Fitting a minibinder to a sheet of the LPS-assembly lipoprotein

An exposed beta sheet poses an awkward chemical problem. Charged side chains lie among small polar and greasy ones, so a binder has to displace water while compensating the groups that lose it. The target here is the LPS-assembly lipoprotein from Caulobacterales, and the site lies mostly on its strands.

Target sequence: MRGILAGAATAAMLGLSACGGFTPLYATPGVTSALRAVDITTPQNRIGFLMREQLNDQLSRRLDEPARYRLELTAEEVRSARGLRVNNVASDFELVLRIGYRLVDSGTSRVLLSGVAPVTVFYVSADAPYAGIAAQQDAQERAANQAAIQIRLDLSRYFNRLATNPAPRTP

Starting minibinder, 80 residues: SLIDEIVAHGKEAIKELGVEELEKELEEKGKKAKEGDLEAIKELIEFSKKILKIAEEQGMNFPDFEFHVIALIQKYKAAQ

Co-folded model of the target and the binder:
């Protein structure tokens, strides 16, 4: 009776573990749980409210759990008219939303990641006053949603890098 | 403070952009803005946007600088 086959199988299993250098972003363990642990801090305005709602949804945040991270947001919204329709009543508008963000470790208060999510959306302001307000509010919601998706992607890439590049200490 | 962060990150951006002649004006506008005058704060914002435009033209990113500039714009608009 020889342990040679058992030794070869053990070496093959160890070799398989050592070859795990590639992990798809969405399949990396811990990324989803890290996203859930992000608290959102926003300006006290409509864009801030929309960003909080969109990011809580995008990150699957559970507010009854302690946060490991804080995501601090700043926001600038600029609307510009881009033209008039033939009857001079409706106009095309451009809404530019710039969301500045930084990810902060809740325990140490260290800034882990900074970025800006720039979003441009277009909308038409109709000749009715209430239809114009609704179009602007719809554009704000579309812009906030797009910014939240981009921020989730940025955070997912960060957490994936963290998970695939473990602590640098080597004794 | 927010204004101290803008000046610190703006100086780093100025150095990397090779536009060191702008550093003194950034420091002066930051000092005046810390006194709380809304017009001085507006001037700091406009100057900081000039730096960010130069960065864009050179294809460079300064996300920490931009984050704090956006934060100051946000506070300025709320104070009007």

All the structures and binding effects that follow come from computation, with nothing measured.

At the start, the binder lays its fourth helix on the sheet. Binder F67 and I70 occupy the middle, flanked by P63, D64 and E66 toward one end and A71, I73 and Q74 toward the other, while K49 reaches in from helix 3. Each step makes substitutions in the best design so far.

What happens with K49H+F67Q? The pair is predicted to be very harmful. Binder K49 forms a salt bridge with target E76, and F67 lies against target T74, G100, Y101 and R102, but the variant has no reliable placement. Glycine leaves a low spot in a sheet, which a ring plausibly covers better than glutamine, although trading lysine for a mostly neutral histidine may also count.

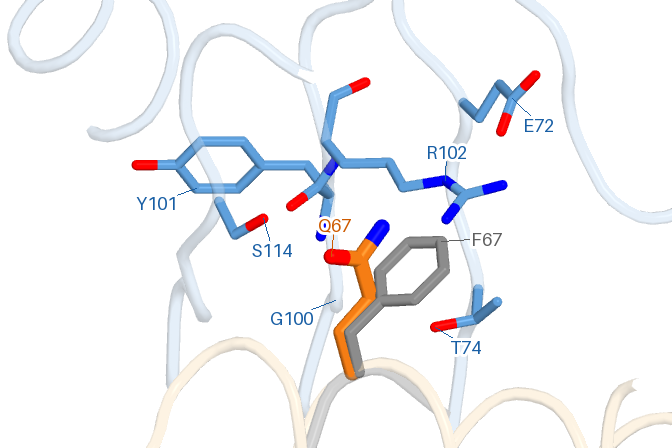
F67Q, overlaid on the earlier pose near target T74, G100 and R102, with the old side chain gray, the new one orange and target residues blue. Throughout, dashed lines are the polar contacts of just the one model drawn; the text goes by what most predictions agree on, which may be fewer bonds.

How does P63Q+I70Y fare? It too is predicted to be very harmful. In the starting design, binder P63 rests on target S114 and G115, and I70 sits among target T74, A75, R98 and V116. No convincing complex emerges after the change. Tyrosine may be too bulky for that space, or the helix may miss its rigid proline.

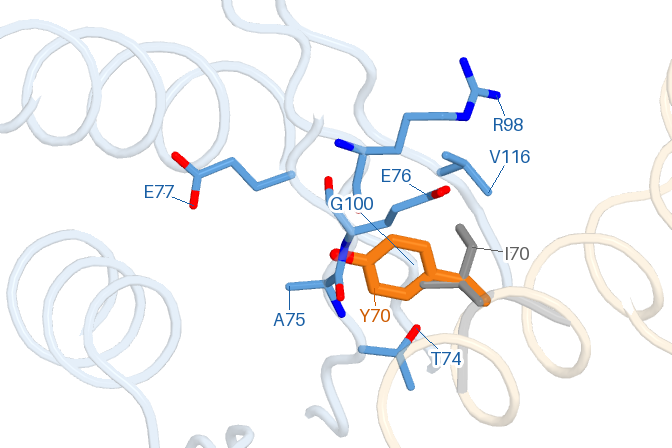
I70Y, overlaid on the earlier pose, with target T74, A75, R98 and V116.

What about A71Q+K77T, farther along the helix? This is predicted to be harmful, though less severely. Binder A71 touches target T74, while K77 only grazes target E76 and E77. The variant's position is uncertain, so crowding of T74 by the longer glutamine is just one possible reading.

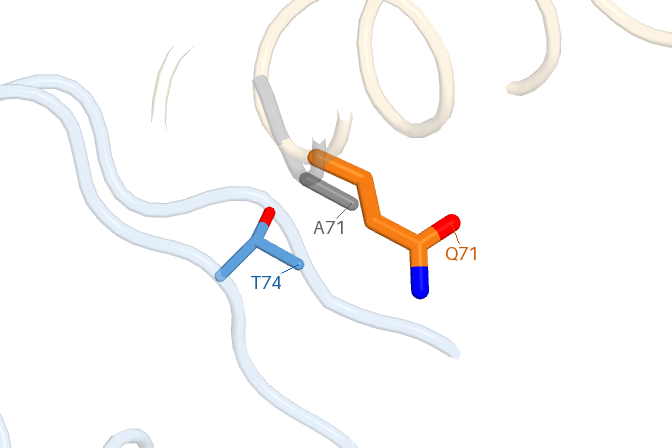
A71Q beside target T74.

What does I51L+M60K do? It is predicted to be helpful, and this becomes the best design so far. Binder position 51 is in helix 3 and position 60 is in a loop, and neither keeps a contact with the target before or after. The contacts do not explain the gain.

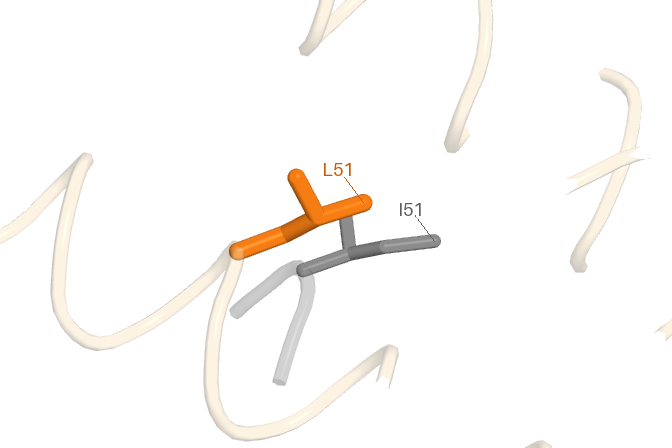
I51L, with no target residue near enough to draw.

With those two carried forward, how does P63H+F67I+I70V turn out? The prediction is very harmful. Binder P63 leans on target S114, and F67 and I70 both meet target T74, but their replacements yield no dependable arrangement. Isoleucine and valine are still greasy, which suggests that size and shape matter too, though the histidine could share the blame.

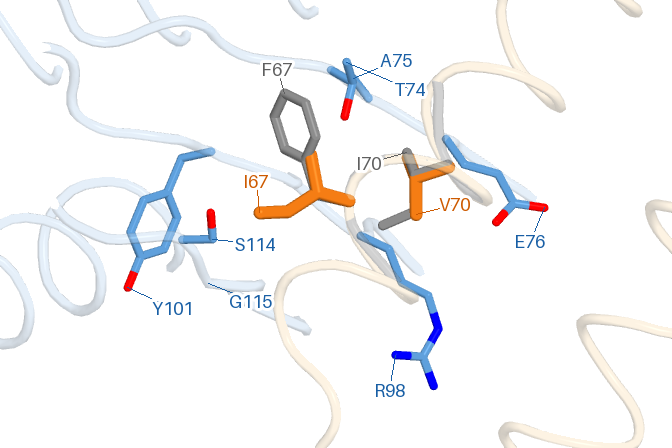
F67I+I70V, overlaid on the earlier pose, with target T74, A75, R98 and Y101.

What follows from K49N+F67D+Q74D? These substitutions are predicted to be very harmful, and the binder's placement becomes unclear. They remove the lysine paired with target E76, the ring over target G100, and the glutamine that touches target P43 and hydrogen-bonds to the backbone of target A75. Aspartate is short, costly to bury and normally unable to donate a side-chain hydrogen bond, so it probably suits neither position.

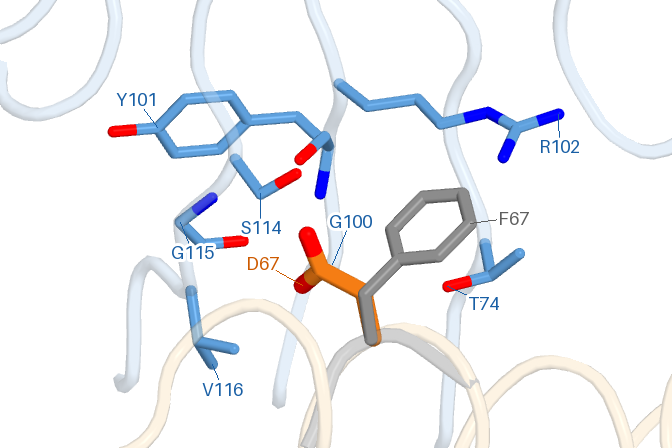
F67D, overlaid on the earlier pose, with target T74, G100, Y101 and R102.

Where does P63S+A71L lead? It is predicted to be harmful. Binder P63 touches target S114 and A71 touches target T74, whereas the variant cannot be placed with confidence. Both larger residues tried at 71 have now accompanied a setback, hinting at limited room, but neither comes alone.

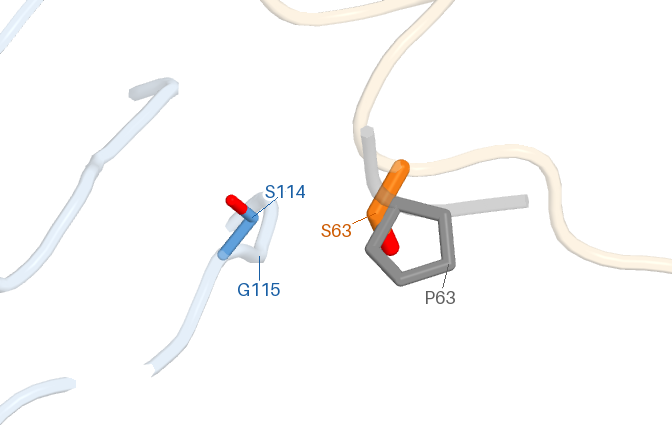
P63S beside target S114 and G115.

And I73D+Q74L+K77Y, near the binder's end? A very harmful effect is predicted, with no trustworthy bound structure. In the best design so far, binder I73 rests against target E76, while K77 forms a salt bridge with E76 and a hydrogen bond to the backbone of target E77. Removing that positive charge and adding an acid could repel E76, and leucine cannot reproduce the bond from binder Q74 to target A75.

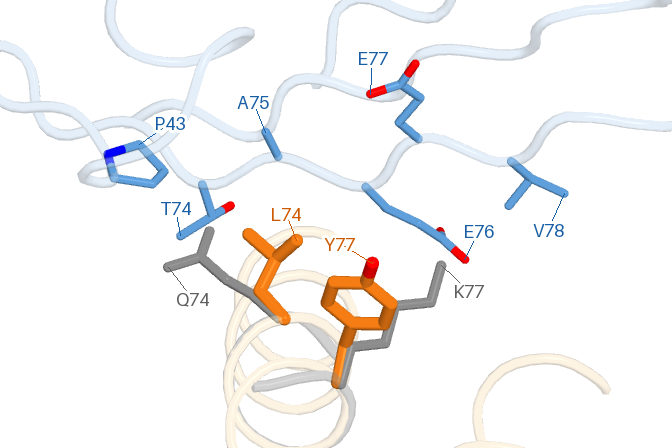
Q74L+K77Y, overlaid on the earlier pose, with target P43, A75, E76 and E77.

What comes of D64N+E66F+F67S? This step is also predicted to be very harmful. Beforehand, binder D64 hydrogen-bonds to target S114, and E66 pairs with target R98 while touching target V116. Afterward the contacts cannot be read reliably. A ring at 66 apparently fails to make up for losing the ring at 67 along with both acids.

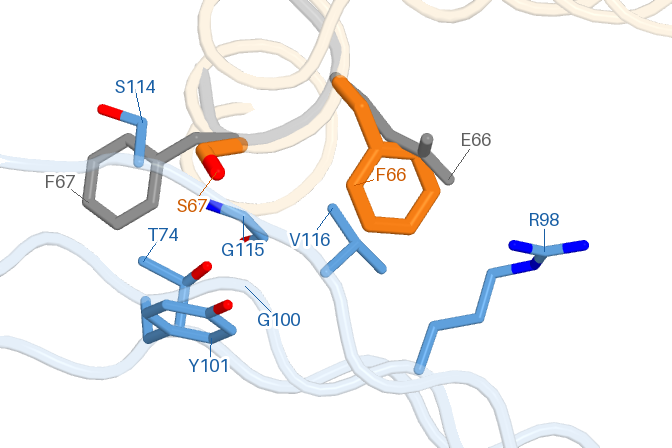
E66F+F67S, overlaid on the earlier pose, with target T74, R98, G100 and V116.

How does K60V+F67Y+K77Q compare? It is predicted to be helpful, and all three substitutions are kept. Binder Y67 covers target T74, G100, Y101 and R102 just as phenylalanine does, and position 60 still has no lasting contact. Q77 gives up the lysine's bonds to target E76 and E77, so those appear dispensable. Nothing in these contacts singles out the cause of the gain.

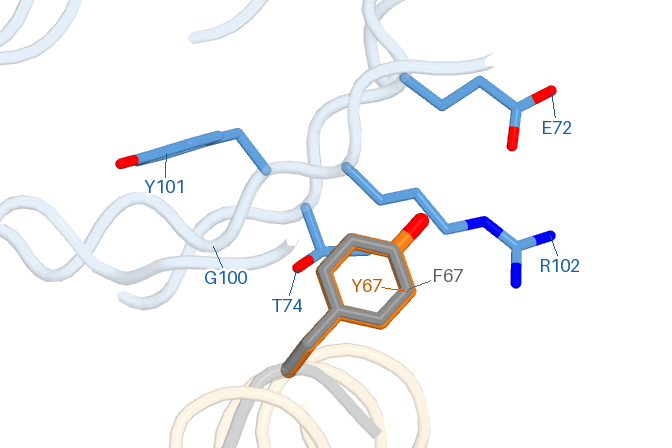
F67Y with target E72, T74, G100, Y101 and R102.

What is the effect of I6V+Y67F+H68Y? The combination is predicted to be harmful. Binder position 6, in helix 1, has no stable target contact either way, and the ring at 67 keeps its neighbors. Y68 even gains a hydrogen bond to target R102, which H68 merely brushes. The contacts leave the loss unexplained, and show that an added bond need not improve a design.

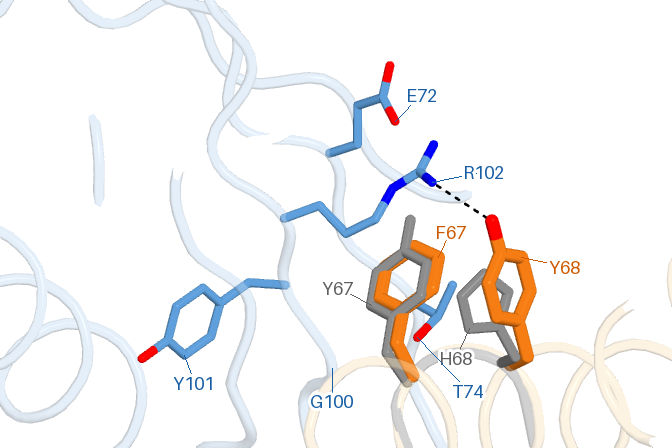
Y67F+H68Y with target E72, T74, G100, Y101 and R102.

What happens with E66F+H68G+Q74I? It is predicted to be very harmful, and no clear binding arrangement remains. The new side chains can supply neither the salt bridge from binder E66 to target R98 nor the hydrogen bond from Q74 to target A75. Binder H68 has little contact to lose, but glycine there might loosen the helix.

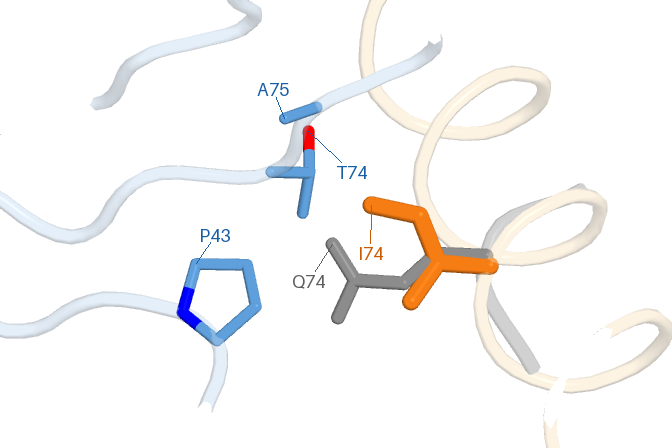
Q74I, overlaid on the earlier pose, with target P43, T74 and A75.

How about Q58K+Y67F+A71G? This set is predicted to be helpful and gives a new best design so far. Binder position 58, in helix 3, makes no persistent contact in either form, and G71 only skims target T74, where alanine rests against it. F67 keeps the ring's old neighbors, adds target E72 and L73, and makes a backbone hydrogen bond to T74, while binder I70 now reaches target E76. Losing the methyl at 71 may let the helix settle closer, consistent with the setbacks involving glutamine and leucine there. Still, no substitution is isolated, and Y67F also appears in a losing step.

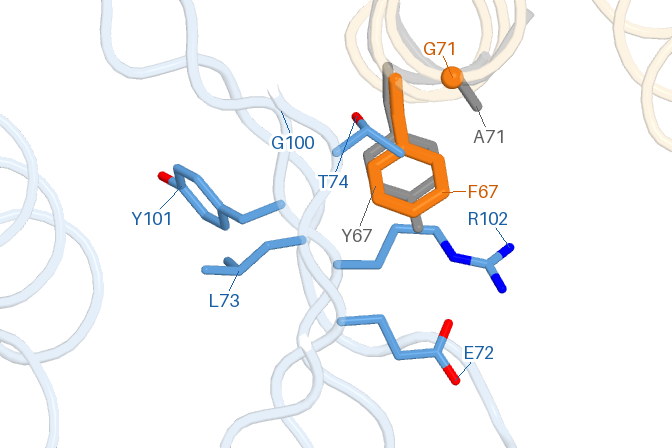
Y67F+A71G with target E72, L73, T74, G100, Y101 and R102.

What does K24E+E66Q+I70N bring? The predicted effect is very harmful, leaving the binder without a credible placement. Binder K24, in helix 2, has no regular target contact, so the other substitutions are likelier causes. Glutamine removes the charge facing target R98, and asparagine puts a polar amide where isoleucine fits among target T74, A75, E76, R98 and V116.

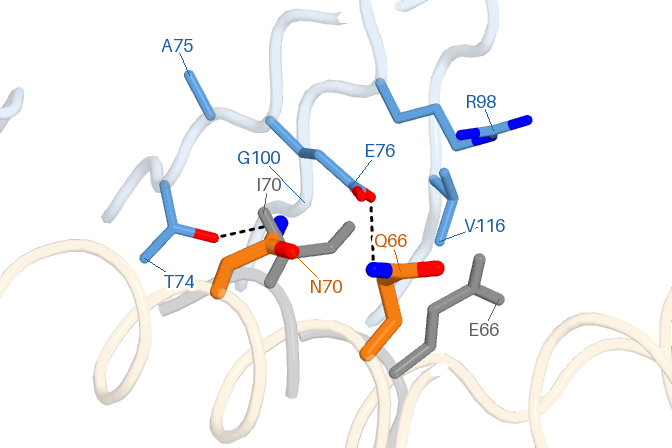
E66Q+I70N with target T74, A75, E76, R98 and V116.

And how does K49H+F67S fare? It is predicted to be very harmful, with the complex again poorly defined. Histidine is probably a weak stand-in for the lysine paired with target E76, and serine is far too small to cover the patch around target G100 as binder F67 does.

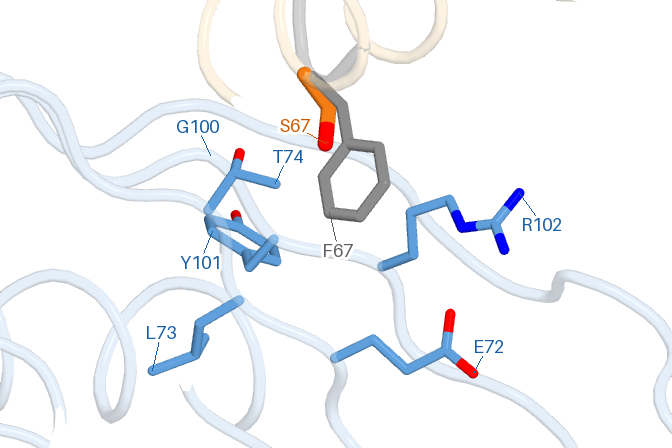
F67S, overlaid on the earlier pose, with target E72, L73, T74, G100, Y101 and R102.

The best design overall is therefore the one produced by Q58K+Y67F+A71G, which differs from the start by I51L+Q58K+M60V+A71G+K77Q. It is predicted to be far better than the starting design, with moderate confidence in its modelled interface.

Final sequence: SLIDEIVAHGKEAIKELGVEELEKELEEKGKKAKEGDLEAIKELIEFSKKLLKIAEEKGVNFPDFEFHVIGLIQKYQAAQ

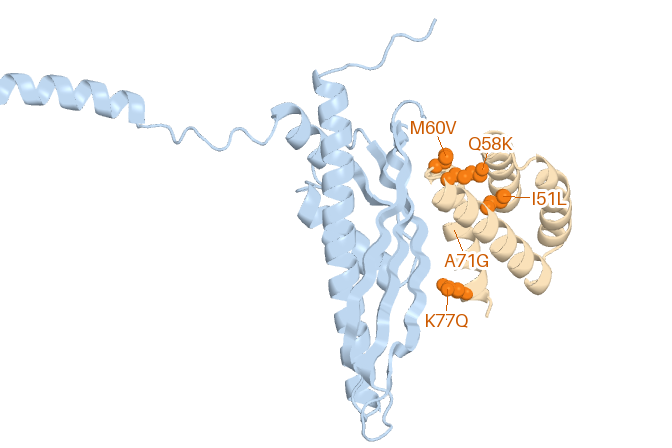
The final complex, with the target pale blue, the binder pale orange and side chains that differ from the start as orange spheres.

For this target, the predictions favor a helix with an aromatic ring at binder position 67, phenylalanine or tyrosine, over target G100, and isoleucine at 70 between target T74 and V116. Around that center they favor complementary charges, with binder K49 facing target E76 and binder E66 facing target R98. The better designs also keep binder P63 and D64 by target S114, I73 against target E76, and Q74 bonded to the backbone of target A75. Position 71 does best when small, and 77 need not be charged.

Because the substitutions come in groups, each preference is an inference, and some gains arise away from the interface. Taken together, the predictions argue against losing the ring at 67, changing the size or polarity of 70, adding bulk at 71, removing the charges at 49 and 66, or placing an acid beside target E76.